Researcher: The site on this target is a helical surface where a few greasy side chains sit among lysines, an arginine and several acids. A small binder has to bury the greasy part without stranding charge. The target is an ATP cone domain-containing protein from Eubacteriales, and the binder is a 73-residue minibinder.

Target sequence: MKVTKRDGRIQDFDKNKIKVSIMRASDDAKIPLNTSDIENITDSILKEMPEKDVVEVIEIHKVAIKVLKDFGFNKIALLFDEASSLT
Starting binder: QKLPPKEAEKEINRLKKRFQELMAKGQPYENVAIELVHLLAPQGEEVYKKYLPLFNPDEQAEIKKYYGWYHDQ

The two are predicted to dock like this:
Amino acid sequence: MKVTKRDGRIQDFDKNKIKVSIMRASDDAKIPLNTSDIENITDSILKEMPEKDVVEVIEIHKVAIKVLKDFGFNKIALLFDEASSLT
Amino acid sequence: QKLPPKEAEKEINRLKKRFQELMAKGQPYENVAIELVHLLAPQGEEVYKKYLPLFNPDEQAEIKKYYGWYHDQ
């Protein structure tokens, strides 16, 4: 699967980039996630991703925000959304 | 300038050793490398600059990738 970045570049999808972004948001929220939480959240994101060969990065971010809210991590989802909007 | 707390330093050294072991054996290391960055990055650049030179070039490349993602993504 490929990802279209905001500047139009196409790159390979790496789930580890999503993991690291969620970790940063949880640190900013002062609600540190353990390894099990991060794995479960990432697995749910992968399951809810669109079944396409190429996905826009904004679509991935929308899925991640929804999944974080579903797990009850609303503050983490808010900070994740704010960080992704600025970059 | 500020050193990590004694307990954090022990965990950083444990993860460093495990990360290096997995890379040397060609085993899946990504989750351990990400955990290591998770301990290093919140403590600031001085802690990161202290620990990064303790890794070989291939290990440094992986740590730099995850550390960069933590700060810019």

What holds the two together at the outset?

Modeller: Two binder helices. From helix 2, Asn31 hydrogen-bonds to the target's Lys19 and Glu39, Ile34 packs against its Asn16, Val20 and Met23, and His38 meets its Met23 and Asp27. From helix 4, Trp69 covers the target's Asp14, Asn16, Lys17 and Val20, while Tyr70 lies over its Val20, Met23, Arg24 and Asp27. Bear in mind that a structure prediction model supplies every pose and every binding outcome here; none is measured.

Researcher: Step one pairs two helix 4 mutations, Tyr66 to His and Trp69 to Thr. Tyr66 only grazes the target's Asn16 and Val20; Trp69 has the broad contact you describe. Verdict on the pair?

Modeller: Detrimental, and heavily so, by prediction. The starting design remains the running best. No trustworthy pose comes back, so there are no new contacts to read. Threonine is far smaller than tryptophan and probably can't cover the same surface, but the pair doesn't isolate either mutation.

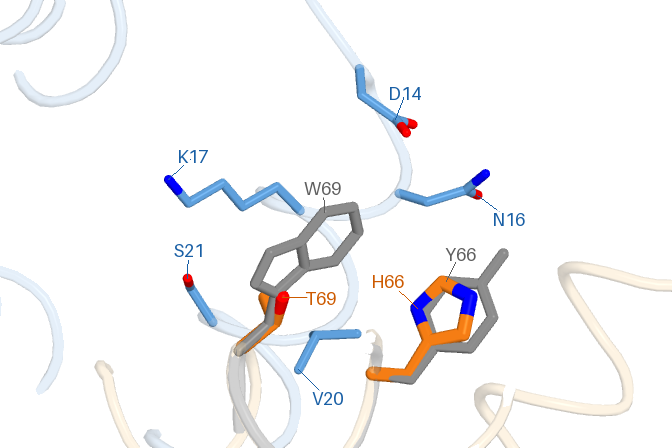
Trp69 to Thr and Tyr66 to His near the target's Asp14, Asn16, Lys17, Val20 and Ser21, with the old side chains gray, the new ones orange and the target's residues blue. In every panel, a dashed line is a polar contact in that particular model; the text counts only contacts that most of the models share.

Researcher: Next, Pro42 to Lys, in helix 2. Pro42 makes only slight contact with the target's Asp27. Does the mutation leave binding unchanged?

Modeller: No, predicted binding goes up, by a large margin, and Lys42 is carried forward. Lys42 itself shows no steady contact yet, though Glu30 now packs on the target's Asn16. My inference is that a positive charge suits the neighbourhood of Asp27 and Asp28 on the target.

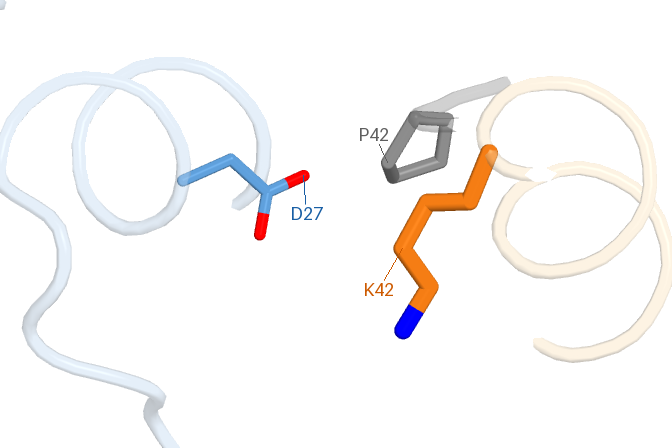
Pro42 to Lys beside the target's Asp27.

Researcher: Now two helix 2 mutations, Glu30 to Asp and Ile34 to Met. Glu30 packs on the target's Asn16, and Ile34 on its Asn16, Val20 and Met23. Statement: the pair would impair recognition of the target. True?

Modeller: True, recognition is predicted to be impaired, so both are dropped. Asp30 still packs on the target's Asn16 and adds a hydrogen bond to it. Met34 reaches Asn16, Lys19 and Val20 but loses Met23, which may be the cost. The two mutations can't be separated here.

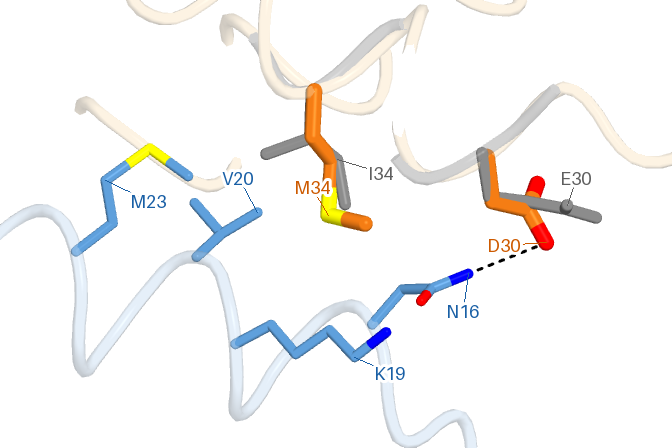
Ile34 to Met and Glu30 to Asp, facing the target's Asn16, Lys19, Val20 and Met23.

Researcher: Step four joins Gln1 to Ser, in the N-terminal loop, with His38 to Val, in helix 2. Gln1 has no steady contact; His38 packs on the target's Met23 and Asp27 and hydrogen-bonds to Asp27. Verdict?

Modeller: Beneficial, as modelled, and both join the running best. Ser1 hydrogen-bonds to the target's Lys30 and, through its own backbone, to Asp27. Val38 keeps the packing on Met23 and Asp27 but gives up the histidine's hydrogen bond. Aliphatic valine probably suits Met23, though the gain belongs to the pair.

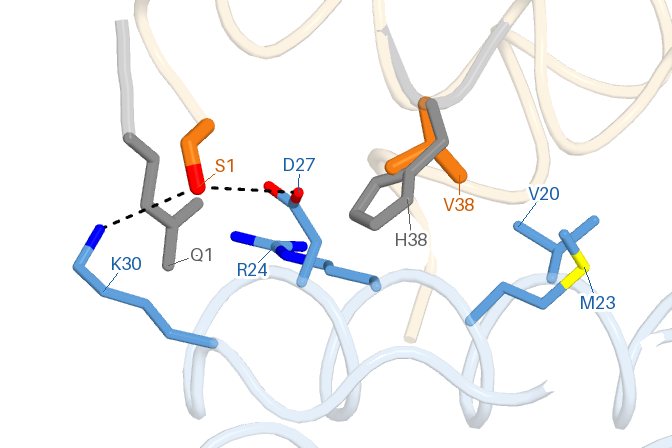
His38 to Val and Gln1 to Ser, with the target's Val20, Met23, Arg24, Asp27 and Lys30.

Researcher: Then Val38 to Ile together with Trp69 to Leu. Val38 packs on the target's Met23 and Asp27, and Trp69 on its Asp14, Asn16, Lys17 and Val20. Do they leave binding unchanged?

Modeller: Yes, about unchanged in the prediction, so the running best stays as it is. Ile38 keeps both of valine's contacts. Leu69 loses Asp14 but still packs on the target's Asn16, Lys17 and Val20, and its backbone hydrogen-bonds to Lys17. Both replacements are greasy, which probably preserves most of the packing.

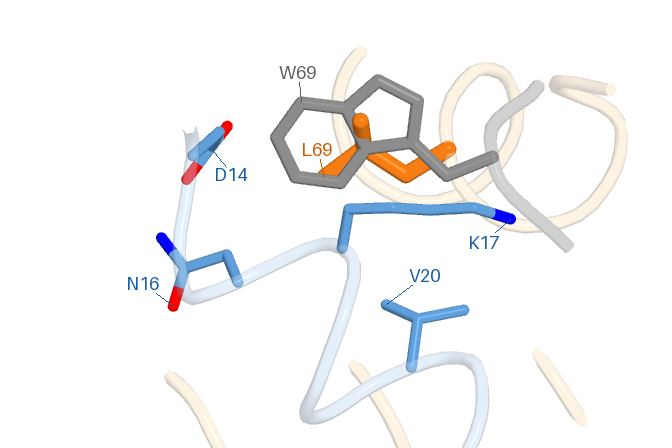
Trp69 to Leu over the target's Asp14, Asn16, Lys17 and Val20.

Researcher: Step six is a single mutation, Ile34 to Leu. Ile34 now packs on the target's Lys19, Val20 and Met23. Statement: this would impair recognition. True?

Modeller: True, recognition is predicted to be badly impaired, and Ile34 stays. Leu34 holds Lys19 and Met23 but loses Val20, while Ser1 loses its hydrogen bond to the target's Lys30. Leucine is isoleucine's equal in size but branches at a different point, so shape probably matters here.

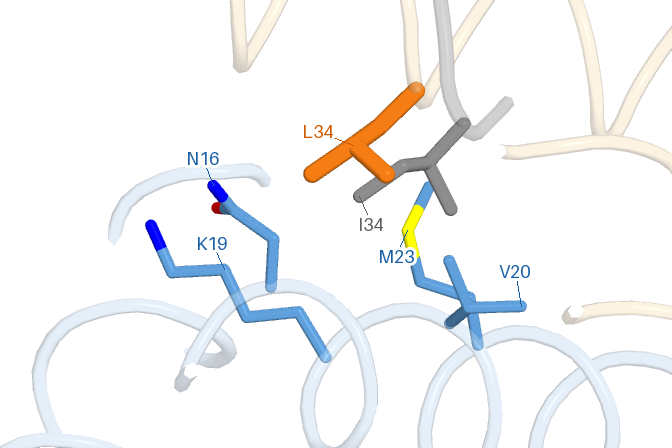
Ile34 to Leu against the target's Asn16, Lys19, Val20 and Met23.

Researcher: Glu30 to Tyr, alone. Glu30 packs on the target's Asn16. Verdict?

Modeller: Detrimental, by a wide margin in the model, so Glu30 stays. Tyr30 hardly meets Asn16 at all. A bulky, uncharged ring is probably a poor stand-in for glutamate's slim, charged chain.

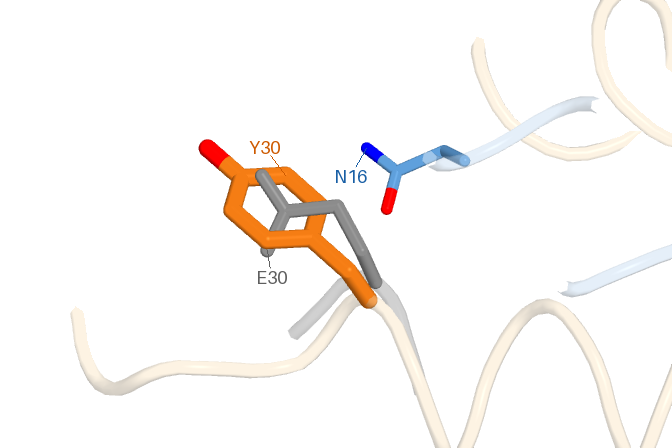
Glu30 to Tyr beside the target's Asn16.

Researcher: Step eight is Val38 to Leu with Gln73 to Glu, near the C-terminus. Val38 packs on the target's Met23 and Asp27. Gln73 hydrogen-bonds to its Ser21, packs on Arg24 and Thr87, and makes a backbone hydrogen bond to Thr87. Is binding unchanged?

Modeller: No, predicted binding goes down sharply, and neither mutation is kept. Leu38 keeps Met23 but loses Asp27, and Glu73 has no steady contact. Lys42 also loses its salt bridge with the target's Asp28. The lost contacts fit the decline, but they don't say which mutation matters more.

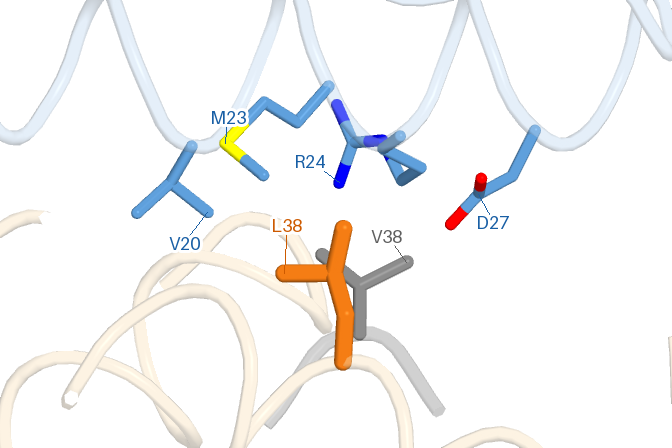
Val38 to Leu near the target's Val20, Met23, Arg24 and Asp27.

Researcher: Ile34 to Asp with Tyr66 to Trp. Ile34 packs on the target's Lys19, Val20 and Met23, and Tyr66 on its Val20. Statement: the pair would impair recognition. True?

Modeller: True, the model expects severe impairment, and the running best stands. It gives no reliable pose, so the new contacts are unknown. A charged aspartate facing Val20 and Met23 is a likely culprit, but Trp66 can't be cleared.

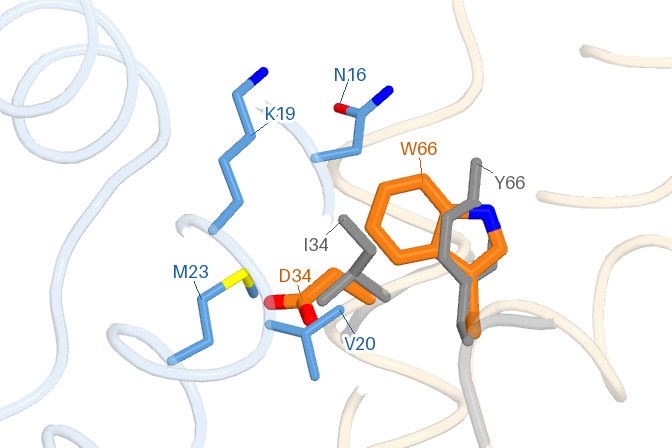
Ile34 to Asp and Tyr66 to Trp by the target's Asn16, Lys19, Val20 and Met23.

Researcher: Gln73 to Asn, alone. Gln73 still has its contacts with the target's Ser21, Arg24 and Thr87. Verdict?

Modeller: Neutral, or close to it, in the prediction; Gln73 remains in the running best. Asn73 packs only on Thr87. The shorter side chain probably reaches less, yet the loss appears to cost little in this setting.

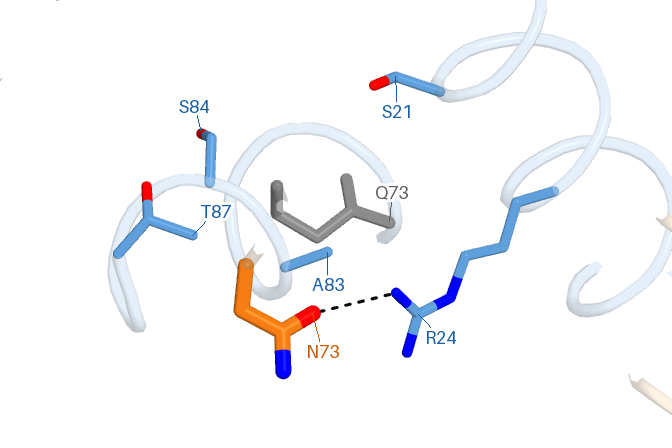
Gln73 to Asn around the target's Ser21, Arg24, Ala83, Ser84 and Thr87.

Researcher: Step eleven is Glu35 to Leu, in helix 2, with Trp69 to Ile. Glu35 packs on the target's Met23, and Trp69 on its Asp14, Asn16, Lys17 and Val20. Do they leave binding unchanged?

Modeller: No, predicted binding goes down a long way, and both are discarded. Leu35 still packs on Met23. Ile69 keeps the target's Lys17 and Val20 but loses Asp14 and Asn16. That smaller footprint may contribute, though the pair leaves the blame shared.

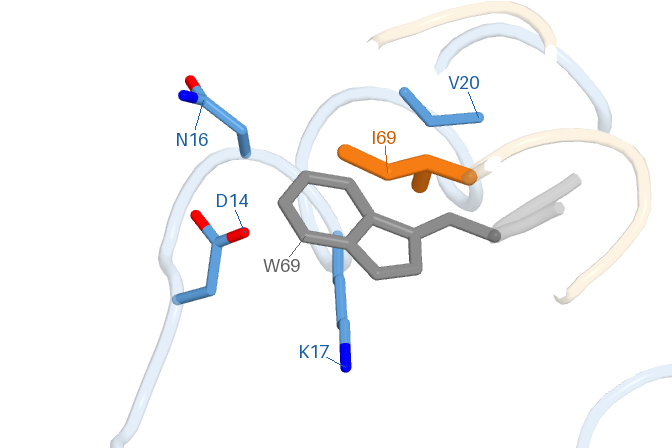
Trp69 to Ile over the target's Asp14, Asn16, Lys17 and Val20.

Researcher: Ile34 to Leu returns, now with Tyr70 to Thr. Ile34 packs on the target's Lys19, Val20 and Met23; Tyr70 packs on its Arg24 and makes a backbone hydrogen bond there. Statement: this would impair recognition. True?

Modeller: True, recognition is predicted to be strongly impaired, so neither goes forward. Leu34 packs on Asn16, Lys19, Val20 and Met23 this time, so a simple loss of contacts at 34 doesn't explain the result. Thr70 keeps the backbone hydrogen bond but, lacking the ring, no longer packs on Arg24, which may add to the harm.

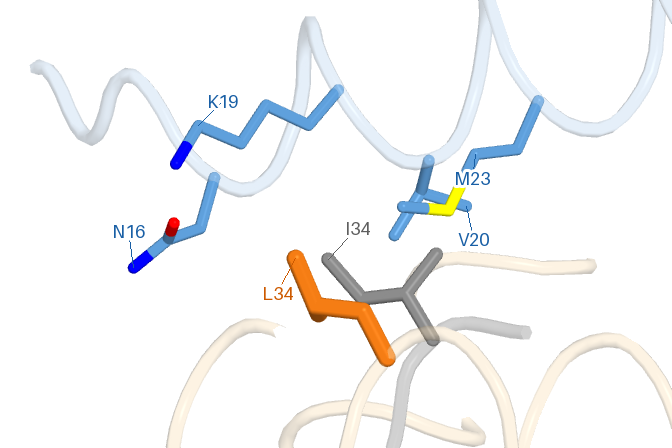
Ile34 to Leu with the target's Asn16, Lys19, Val20 and Met23.

Researcher: Asn31 to Asp with Gln73 to Asp. Asn31 hydrogen-bonds to the target's Lys19 and Glu39, and Gln73 touches its Ser21, Arg24 and Thr87. Verdict?

Modeller: Detrimental, with a large predicted loss; the running best holds. Asp31 forms a salt bridge with Lys19 but puts like charge close to the target's Glu39, a probable penalty. Asp73 barely brushes Lys17. Either mutation could be responsible.

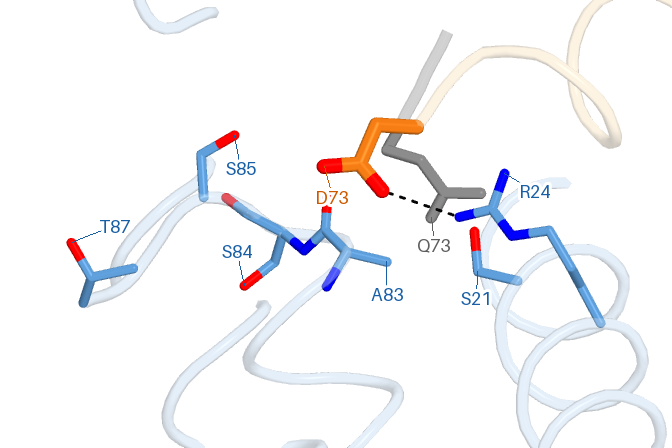
Gln73 to Asp near the target's Ser21, Arg24, Ala83, Ser84, Ser85 and Thr87.

Researcher: Step fourteen is Glu35 to Lys with His71 to Phe, in helix 4. Glu35 packs on the target's Met23; His71 has no steady contact. Is binding unchanged?

Modeller: No, predicted binding goes up, and both mutations enter the running best. Yet Lys35 only skims the target's Met23 and Leu33, Phe71 only skims Arg24, and Gln73 loses its backbone hydrogen bond to Thr87. The contacts don't explain the gain.

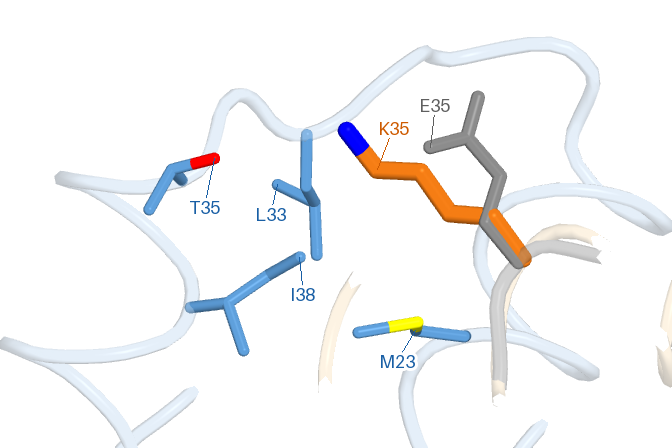
Glu35 to Lys beside the target's Met23, Leu33, Thr35 and Ile38.

Researcher: Ile34 to Leu once more, with Lys42 to Glu. Ile34 packs on the target's Lys19, Val20 and Met23; Lys42 packs on its Asp27 and forms salt bridges with Asp27 and Asp28. Statement: the pair would impair recognition. True?

Modeller: True, the prediction is of marked impairment, and both are rejected. Leu34 keeps all three contacts, but the whole pose shifts. Glu42 pairs with the target's Arg24 while placing like charge close to Asp28. That reversal of charge probably hurts, alongside whatever Leu34 costs.

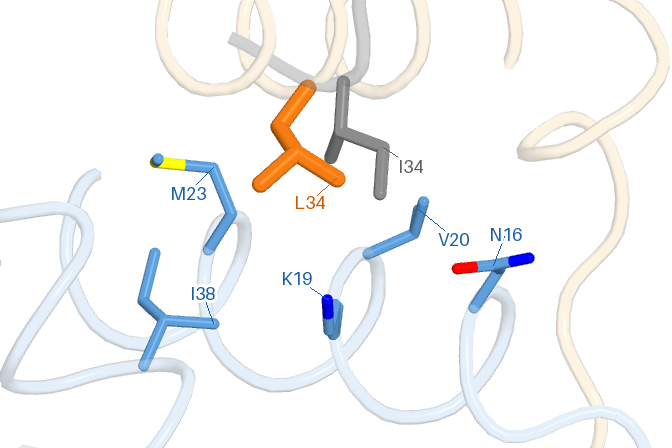
Ile34 to Leu near the target's Asn16, Lys19, Val20, Met23 and Ile38.

Researcher: Val38 to Leu with Gln73 to Leu. Val38 packs on the target's Met23, Arg24 and Asp27; Gln73 hydrogen-bonds to its Ser21 and packs on Ser21 and Thr87. Verdict?

Modeller: Detrimental, and strongly, in the model's view, so the running best is untouched. Leu38 keeps only Met23, and Leu73 just grazes Lys17. Leucine can't replace glutamine's hydrogen bond to Ser21, a plausible part of the loss, but the mutations come together.

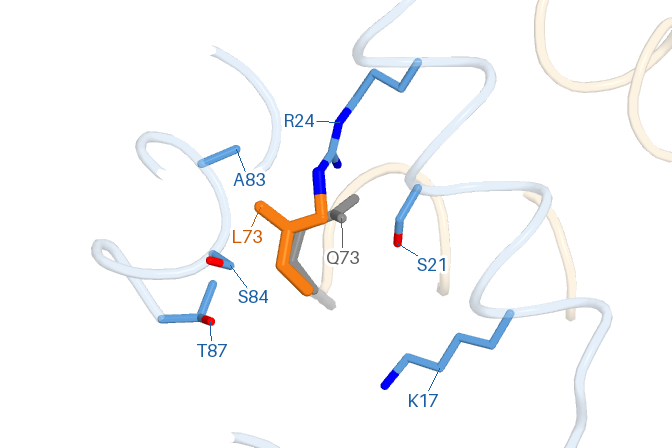
Gln73 to Leu by the target's Lys17, Ser21, Arg24, Ala83, Ser84 and Thr87.

Researcher: Arg18 to Ala, in helix 1, with Gln73 to Asn. Arg18 has no steady contact; Gln73 holds the target's Ser21 and Thr87. Do they leave binding unchanged?

Modeller: No, predicted binding goes down, and neither is adopted. Ala18 touches nothing steadily, and Asn73 hydrogen-bonds to the backbone of the target's Ala83 instead. Asn73 alone is about neutral in an earlier background, which hints at Arg18, but the contacts don't show why.

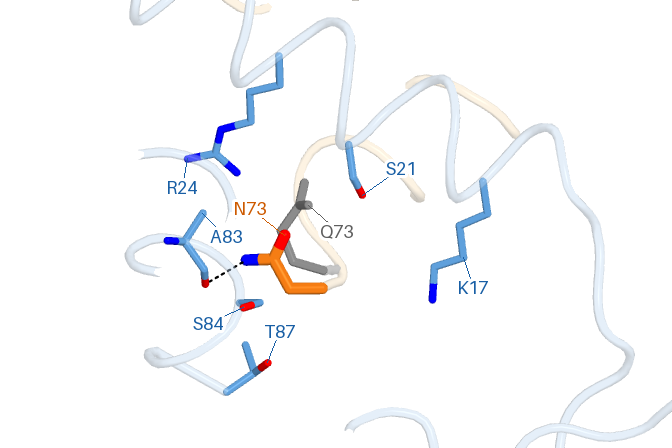
Gln73 to Asn among the target's Lys17, Ser21, Arg24, Ala83, Ser84 and Thr87.

Researcher: Last, Ser1 to Phe, alone. Ser1 hydrogen-bonds to the target's Lys30 and, by its backbone, to Asp27. Statement: this would impair recognition. True?

Modeller: True, recognition is predicted to be greatly impaired, and Ser1 stays. Phe1 has no steady contact with the target. Its greasy ring can't make serine's side-chain hydrogen bond, which probably accounts for some of the loss.

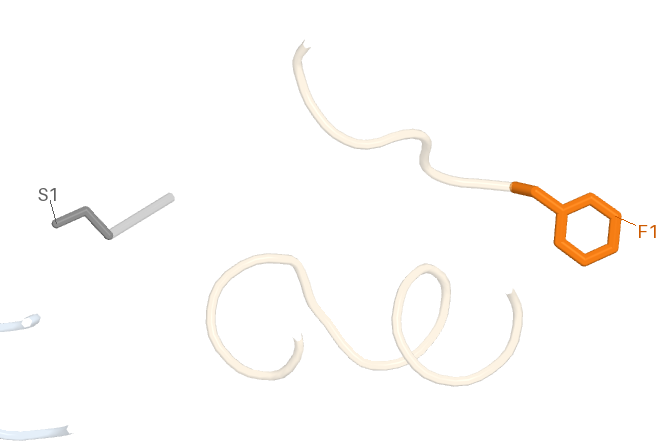
Ser1 to Phe, with no target residue close enough to be drawn.

Researcher: So which design stands at the end?

Modeller: The one from step fourteen, carrying Ser1, Lys35, Val38, Lys42 and Phe71. It is predicted to bind far better than the starting design.

Final binder: SKLPPKEAEKEINRLKKRFQELMAKGQPYENVAIKLVVLLAKQGEEVYKKYLPLFNPDEQAEIKKYYGWYFDQ

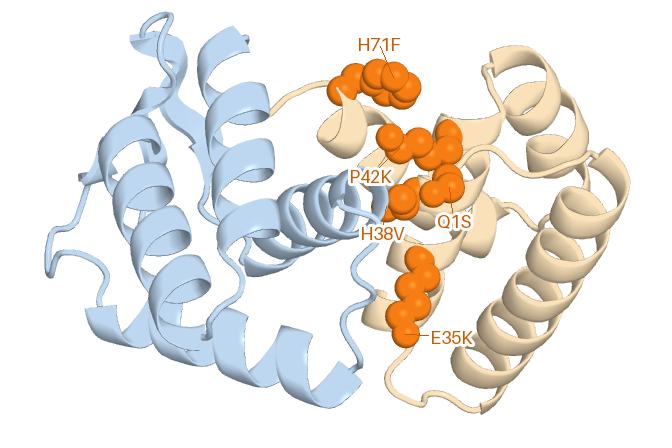
The whole final complex, target pale blue and binder pale orange, with the side chains that differ from the start as orange spheres.

Researcher: What does this target want from a binder?

Modeller: The predictions favor a greasy centre with matched charge around it. At 34, facing the target's Val20 and Met23, they favor isoleucine: leucine fails alone, and methionine and aspartate fail in pairs. At 38, compact valine looks good and isoleucine tolerable, while leucine does badly in both pairs that contain it. At 69, a broad greasy side chain seems best; tryptophan is the safe choice, leucine passes in one pair, and threonine and isoleucine sit in losing ones.

Around that centre, polarity and charge matter. Position 42 favors lysine, facing the target's Asp27 and Asp28; avoid an acid there. Position 30 favors glutamate over a bulky ring, and position 1 favors small, polar serine over phenylalanine. Asn31 is worth keeping, since an acid there approaches the target's Glu39. At 73, glutamine is the steady choice: asparagine is about neutral alone, while glutamate, aspartate and leucine appear only in losing pairs. Tyr70's ring also looks worth keeping, on thinner evidence. Lys35 and Phe71 help as a pair, for reasons the contacts leave open.